Substitutions in an antibody Fv directed against NblA

The binder covered a largely helical surface of the phycobilisome degradation protein NblA, from unclassified Leptolyngbyaceae, where acidic and basic side chains lay alongside leucines and a tryptophan. All structures and binding effects described here were computational predictions, not experimental results.

Target sequence: MYAQATLPFPLSEQLVDEIRLSRKITRQNQWLLMRLLSNQLELNTHQAALVRKMHEWLQQGRVRVVD

Starting Fv: VH: EVQLLESGGGLVQPGGSLRLSCAASGFTFSKYGMSWVRQAPGKGLEWVSAIDSSGGSTYYADSVKGRFTISRDNSKNTLYLQMNSLRAEDTAVYYCAKGLSSRGLADFWGQGTLVTVSS VL: DIQMTQSPSSLSASVGDRVTITCRASQSIYDGLNWYQQKPGKAPKLLIYANDILKSGVPSRFSGSGSGTDFTLTISSLQPEDFATYYCQQDYSDPPTFGQGTKVEIK

Binder residues are prefixed HC (heavy chain) or LC (light chain) and numbered sequentially along each chain, not by an antibody numbering scheme. Unprefixed residues belong to the target. Each candidate was built on, and compared with, the working design, meaning the best obtained up to that point.

(1) LC p.Tyr49Phe removed the hydroxyl from a framework tyrosine that lay against Glu13 and hydrogen-bonded to it. The modelled interface improved, and this candidate became the working design. The ring still rested on Glu13, while LC Ser56 gained contact with His46. Burying a hydroxyl costs solvation, and its hydrogen bond may not have repaid that cost.

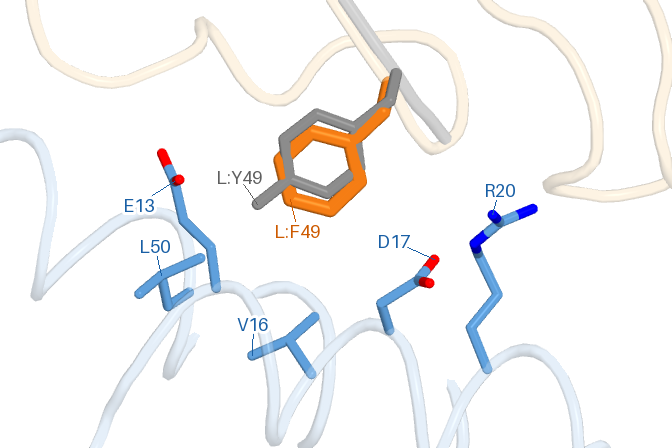
LC p.Tyr49Phe near Glu13, Val16 and Leu50, with the old side chain in gray, the new in orange and target residues in blue. Only one of the repeated predictions is pictured each time, with dashes for its possible hydrogen bonds; the discussion ignores those that don't recur across predictions.

(2) HC p.Leu100Phe and HC p.Leu105Ile in CDR-H3 were combined with LC p.Tyr92Phe in CDR-L3. HC Leu100 had rested on Asp17, HC Leu105 had grazed Asp17 and Arg20, and LC Tyr92 had lain against Arg23. The modelled interface deteriorated sharply. HC Phe100 reached Glu13 and Gln14 as well as Asp17, but HC Ser102 lost its hydrogen bonds to Glu18, and LC Phe92 scarcely met Arg23. The added bulk may have displaced CDR-H3.

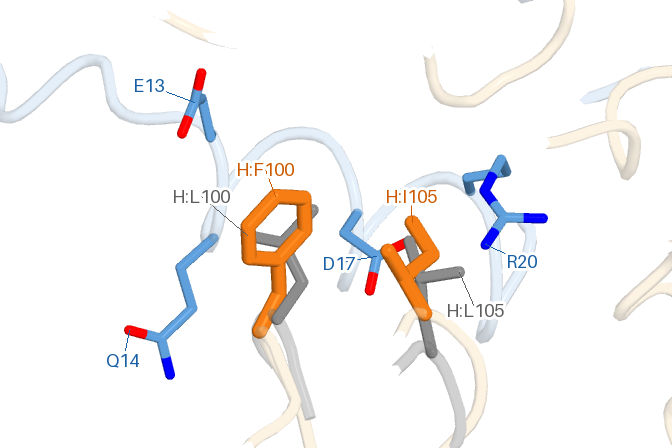
HC p.Leu100Phe and HC p.Leu105Ile with Glu13, Gln14, Asp17 and Arg20.

(3) HC p.Ser102Gly, LC p.Tyr30Pro and LC p.Phe49Tyr replaced residues that had, respectively, hydrogen-bonded to Glu18, contacted Arg62 and rested on Glu13. A large deterioration of the modelled interface followed. The Glu18 bonds vanished, and LC Tyr49 touched Glu13 without a hydrogen bond. LC Pro30 made a backbone bond to Arg62, while LC Asp31 left Lys53 and Trp57 for Arg20. Proline possibly reshaped CDR-L1, although the restored tyrosine was already disfavored.

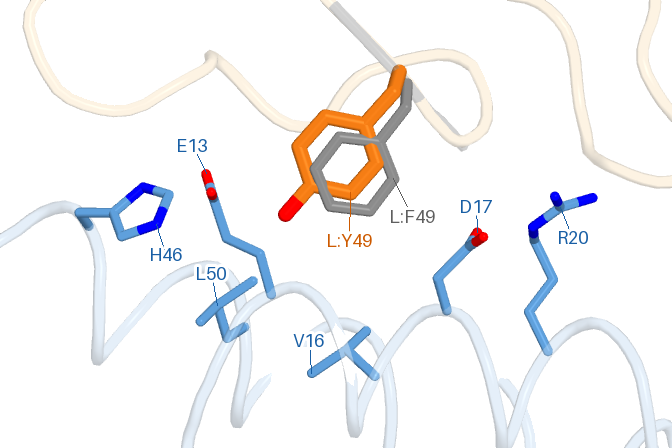
LC p.Phe49Tyr with Glu13, Val16, His46 and Leu50.

(4) This candidate carried HC p.Ser101Asn, HC p.Ser102Thr and LC p.Tyr92Val. The serines had hydrogen-bonded to Asp17 and Glu18, respectively, and the tyrosine had contacted Arg23. The modelled interface deteriorated considerably. HC Asn101 kept the Asp17 bond, but HC Thr102 made no lasting contact and LC Val92 only brushed Arg20. Losing hold of both Glu18 and Arg23 probably outweighed a new contact between HC Arg103 and Leu21.

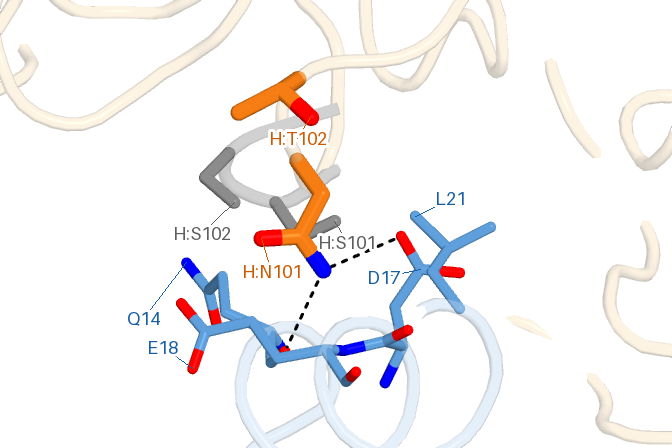
HC p.Ser101Asn and HC p.Ser102Thr near Asp17, Glu18 and Leu21.

(5) LC p.Tyr30Phe, LC p.Asp91Gly and LC p.Tyr92Glu altered a ring lying on Arg62, a salt bridge to Arg20 and a ring lying on Arg23, respectively. Together they improved the modelled interface and were carried forward. LC Phe30 nestled among Arg20, Arg23, Trp57 and Arg62, and LC Glu92 formed a salt bridge with Arg23. LC Gly91 gave up the Arg20 bridge, while HC Arg103 settled on Leu21. Arginine offers flat surfaces to a ring as well as charge to a carboxylate, and the combination appeared to exploit both.

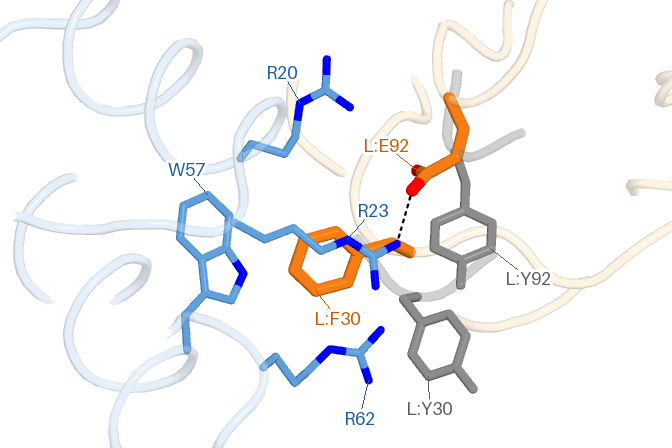
LC p.Tyr30Phe and LC p.Tyr92Glu with Arg20, Arg23, Trp57 and Arg62.

(6) HC p.Tyr32Leu replaced a CDR-H1 tyrosine that both contacted and hydrogen-bonded to Gln14. The modelled interface was essentially unchanged, so the tyrosine stayed. Leucine preserved the packing without the bond, suggesting that the hydroxyl contributed little.

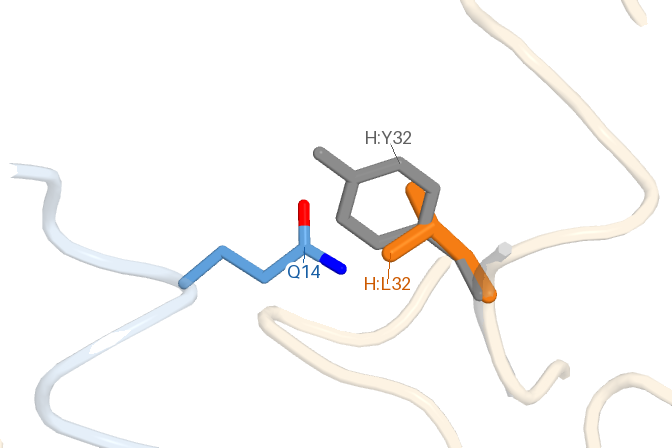
HC p.Tyr32Leu beside Gln14.

(7) HC p.Arg103Tyr, HC p.Gly104Tyr and LC p.Gly32Gln were introduced together. The arginine had lain on Leu21 and bonded to its backbone; HC Gly104 had grazed Asp17 and Leu21, and LC Gly32 had grazed Arg20. The modelled interface neither improved nor deteriorated appreciably, and the working design stood. HC Tyr104 took over the Leu21 contact as HC Tyr103 disengaged, and LC Gln32 hydrogen-bonded to Arg20. The CDR-H3 serines rearranged their bonds around Asp17 and Glu18, so gains and losses may have cancelled.

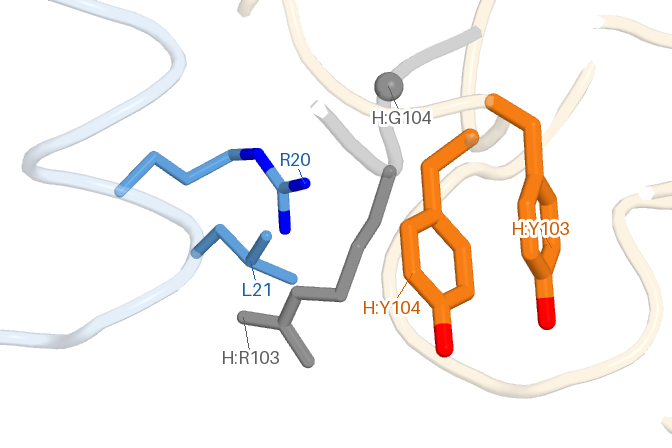
HC p.Gly104Tyr and HC p.Arg103Tyr near Arg20 and Leu21, with the old binder superimposed on the new pose.

(8) LC p.Leu54Ile changed a CDR-L2 residue whose backbone hydrogen-bonded to His46. This made no real difference to the modelled interface and was not adopted. The bond persisted, as might be expected of a main-chain interaction.

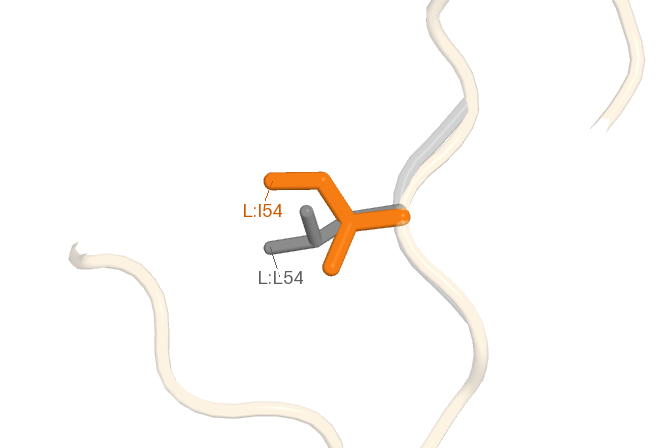
LC p.Leu54Ile, with no target residue near enough to be drawn.

(9) HC p.Leu100Ile and HC p.Ser101Arg were joined by LC p.Ile53Thr. HC Leu100 had contacted Asp17, HC Ser101 both Asp17 and Glu18, and LC Ile53 both Leu50 and Lys53. The modelled interface deteriorated. Neither new HC residue held the target, despite the arginine's complementary charge, and HC Ser102 lost Glu18, although HC Leu105 and HC Asp107 gained bonds to Gln14. LC Thr53 lay against Ala49 instead; being smaller and more polar, it was probably a poorer partner for Leu50.

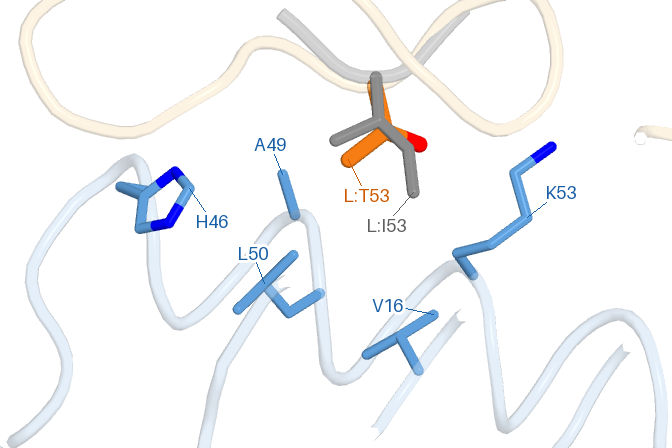
LC p.Ile53Thr with Ala49, Leu50 and Lys53.

(10) HC p.Tyr32Ile, HC p.Arg103Asn and LC p.Asp52Thr replaced, in order, a partner of Gln14, a partner of Leu21 and a carboxylate bridging Arg52 and Lys53. Here the modelled interface deteriorated severely. HC Asn103 still touched Leu21, but HC Ile32 disengaged and LC Thr52 hardly reached Lys53. HC Leu100 and HC Ser101 also ceded Asp17 to HC Leu105. The damage may have accumulated across several loops.

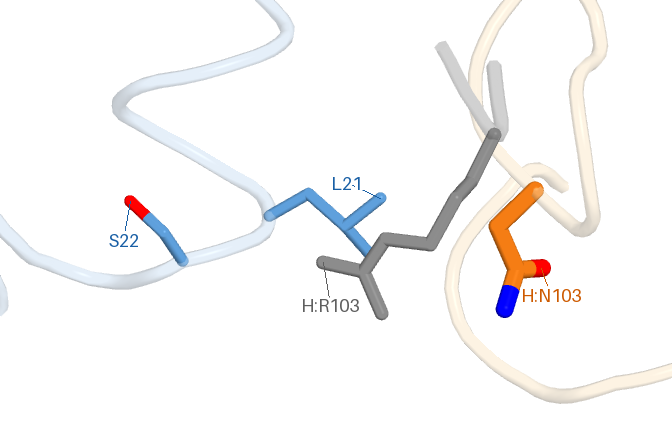
HC p.Arg103Asn beside Leu21 and Ser22.

(11) LC p.Asp52Trp exchanged the same partner of Arg52 and Lys53 for a large aromatic residue. The modelled interface held level, and the aspartate was retained. Tryptophan spread over Ala49, Arg52 and Lys53, while LC Asp31 came close to the like-charged Glu56. Packing could apparently stand in for charge pairing here.

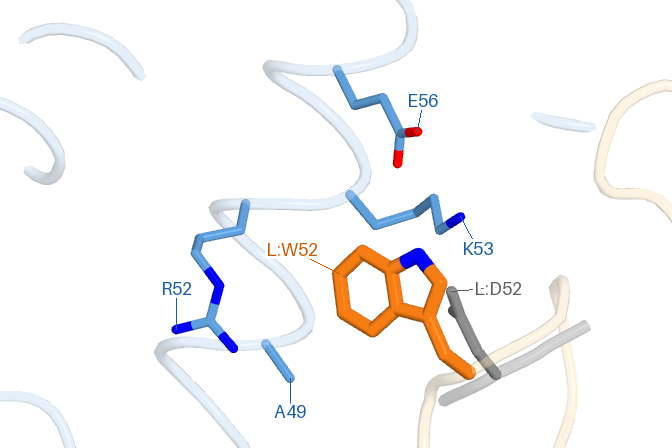
LC p.Asp52Trp with Ala49, Arg52, Lys53 and Glu56.

(12) HC p.Arg103Leu, HC p.Gly104Tyr and LC p.Gly32Val altered the arginine on Leu21 and the glycines that skimmed Asp17, Leu21 and Arg20. The result was a marked deterioration of the modelled interface. LC Val32 contacted Arg20, but neither new HC residue engaged the target, and HC Ser102 lost Glu18. Since candidate 7 had tolerated HC Tyr104, the outcome presumably depended on the accompanying substitutions, which here left Leu21 without either partner.

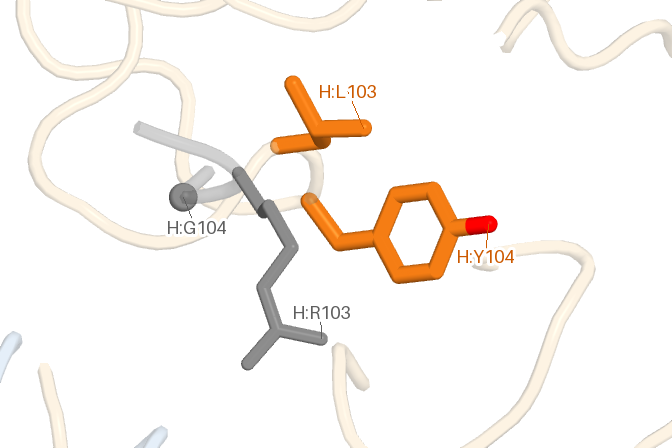
HC p.Arg103Leu and HC p.Gly104Tyr, with the old binder superimposed on the new pose and no target residue close enough to show.

(13) LC p.Asp31Ser, LC p.Lys55His and LC p.Pro96Ala were combined. The aspartate had touched Arg20, hydrogen-bonded to Trp57 and formed a salt bridge with Lys53; the lysine had paired with Glu13, and the proline had no persistent contact. The modelled interface improved, making this the working design. LC Ser31 kept the Arg20 and Trp57 contacts, LC His55 packed against and hydrogen-bonded to Glu13, and the LC Gly91 backbone gained a bond to Arg20. LC Ala96 remained out of contact. Neutral hydrogen bonds may have cost less desolvation than the salt bridges they displaced, though no substitution was isolated.

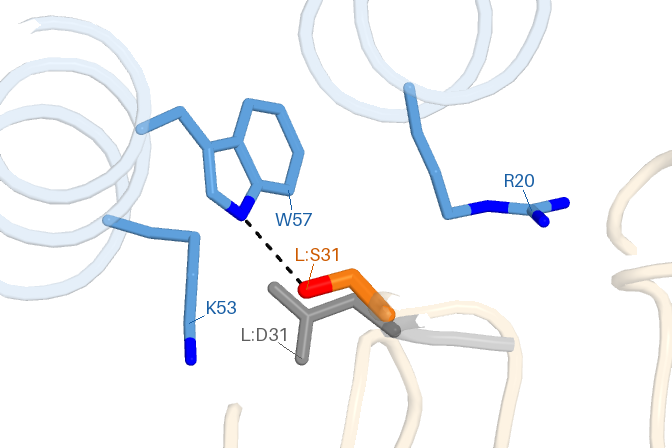
LC p.Asp31Ser with Arg20, Lys53 and Trp57.

(14) HC p.Ser53Arg and HC p.Gly56Asp in CDR-H2, with LC p.Pro95Thr in CDR-L3, changed residues lacking stable target contacts. The modelled interface stayed much as it was, and none was kept. The replacements also failed to engage the target, which probably explained their neutrality.

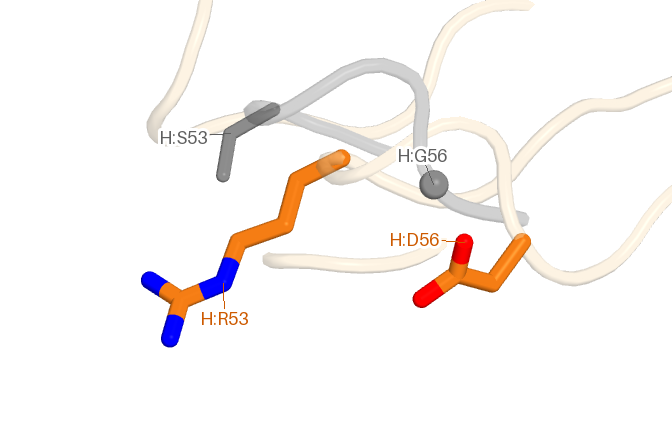
HC p.Ser53Arg and HC p.Gly56Asp, with no target residue within drawing distance.

(15) HC p.Arg103Lys, LC p.Phe49Ala and LC p.Ile53Pro replaced residues resting on Leu21, on Glu13, and on Leu50 and Lys53, respectively. The modelled interface deteriorated greatly. No reliable binding orientation emerged, so new contacts could not be assigned. Removing the ring while constraining CDR-L2 with proline plausibly dismantled a nonpolar patch, but this remained conjecture.

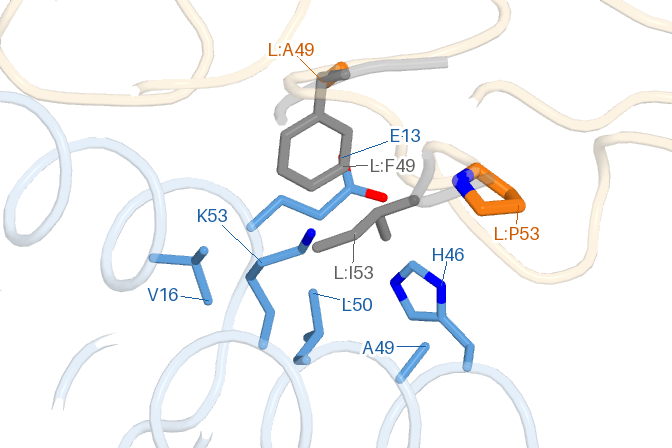
LC p.Ile53Pro and LC p.Phe49Ala near Glu13, Leu50 and Lys53, with the variant superimposed on the earlier design's pose.

(16) HC p.Ser53Arg was examined alone, replacing a serine that did not persistently touch the target. No meaningful change in the modelled interface resulted, and the serine remained. This time the arginine formed a salt bridge with Glu18, but a peripheral pair may have gained little over contact with water.

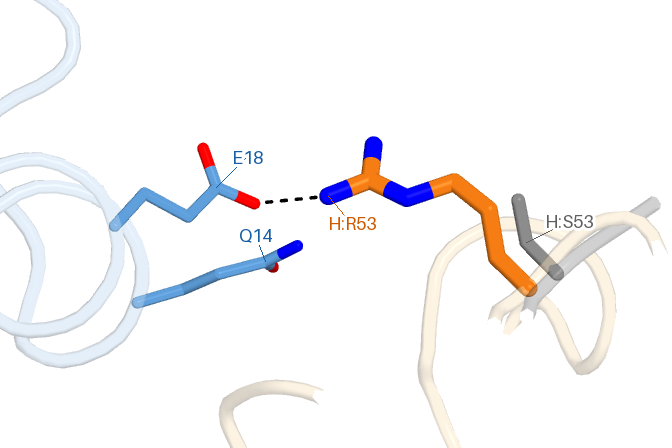
HC p.Ser53Arg near Gln14 and Glu18.

(17) HC p.Arg103Gln, LC p.Ala50Gln and LC p.Gly91Glu altered the partner of Leu21 and small residues whose backbones bonded to Lys53 and Arg20, respectively. The modelled interface deteriorated steeply. HC Gln103 kept Leu21, and LC Gln50 added contacts with Asp17, Arg20 and Trp57. LC Glu91 formed a salt bridge with Arg20 but also approached Asp17. Repulsion between these carboxylates, perhaps with crowding around Arg20, offered a likely explanation.

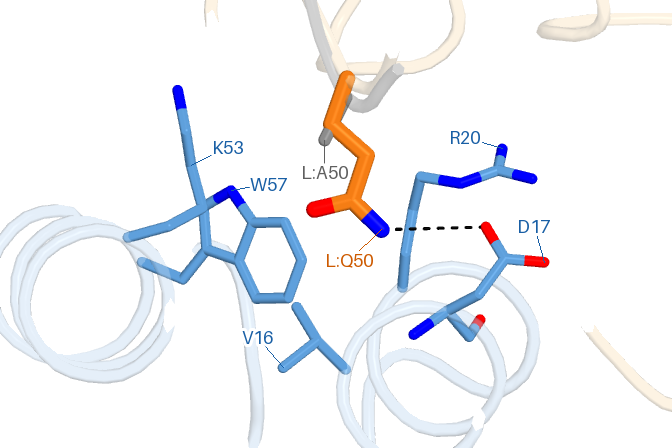
LC p.Ala50Gln with Asp17, Arg20, Lys53 and Trp57.

Candidate 13 was the best design overall, with a confidently predicted interface that was greatly improved over the start. It combined the substitutions of candidates 1, 5 and 13, all in LC.

Final Fv: VH: EVQLLESGGGLVQPGGSLRLSCAASGFTFSKYGMSWVRQAPGKGLEWVSAIDSSGGSTYYADSVKGRFTISRDNSKNTLYLQMNSLRAEDTAVYYCAKGLSSRGLADFWGQGTLVTVSS VL: DIQMTQSPSSLSASVGDRVTITCRASQSIFSGLNWYQQKPGKAPKLLIFANDILHSGVPSRFSGSGSGTDFTLTISSLQPEDFATYYCQQGESDPATFGQGTKVEIK

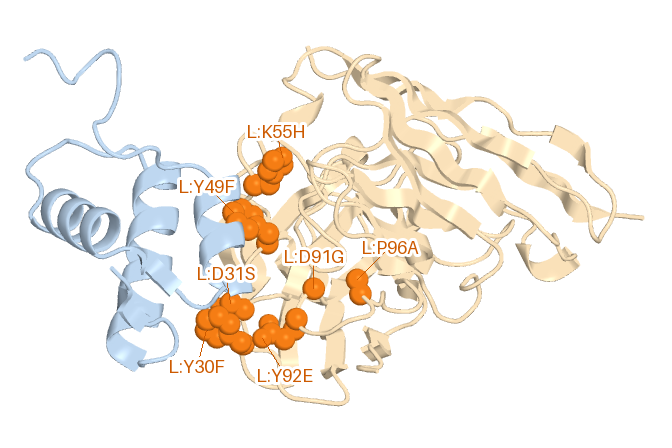
The final complex, with the target in pale blue, the binder in pale orange and side chains differing from the start as orange spheres.

For this target, the predictions favored an interface carried mainly by LC, with phenylalanine at LC 49 against Glu13 and the nonpolar LC Ile53 on Leu50 and Lys53. They also favored an aromatic ring at LC 30 among Trp57 and the arginines, a carboxylate at LC 92 for Arg23, glycine at LC 91, and hydrogen-bonding serine and histidine at LC 31 and LC 55, although these were supported only in combination. LC 52 accepted either charge pairing or broad packing, and main-chain bonds from CDR-L2 held Glu13, His46 and Lys53.

On HC, the predictions favored keeping tyrosine or leucine at HC 32 against Gln14, HC Leu100 on Asp17, and a side chain covering Leu21. No candidate that altered CDR-H3 improved, and several deteriorations coincided with HC Ser102 losing Glu18, although that contact was not evident in the final model. The features to avoid, inferred from combined substitutions, were proline at LC 30 or LC 53, loss of the LC 49 ring, and a carboxylate at LC 91 near Asp17. Overall, the models favored close packing with well-placed hydrogen bonds, and an added salt bridge did not by itself ensure stronger predicted binding.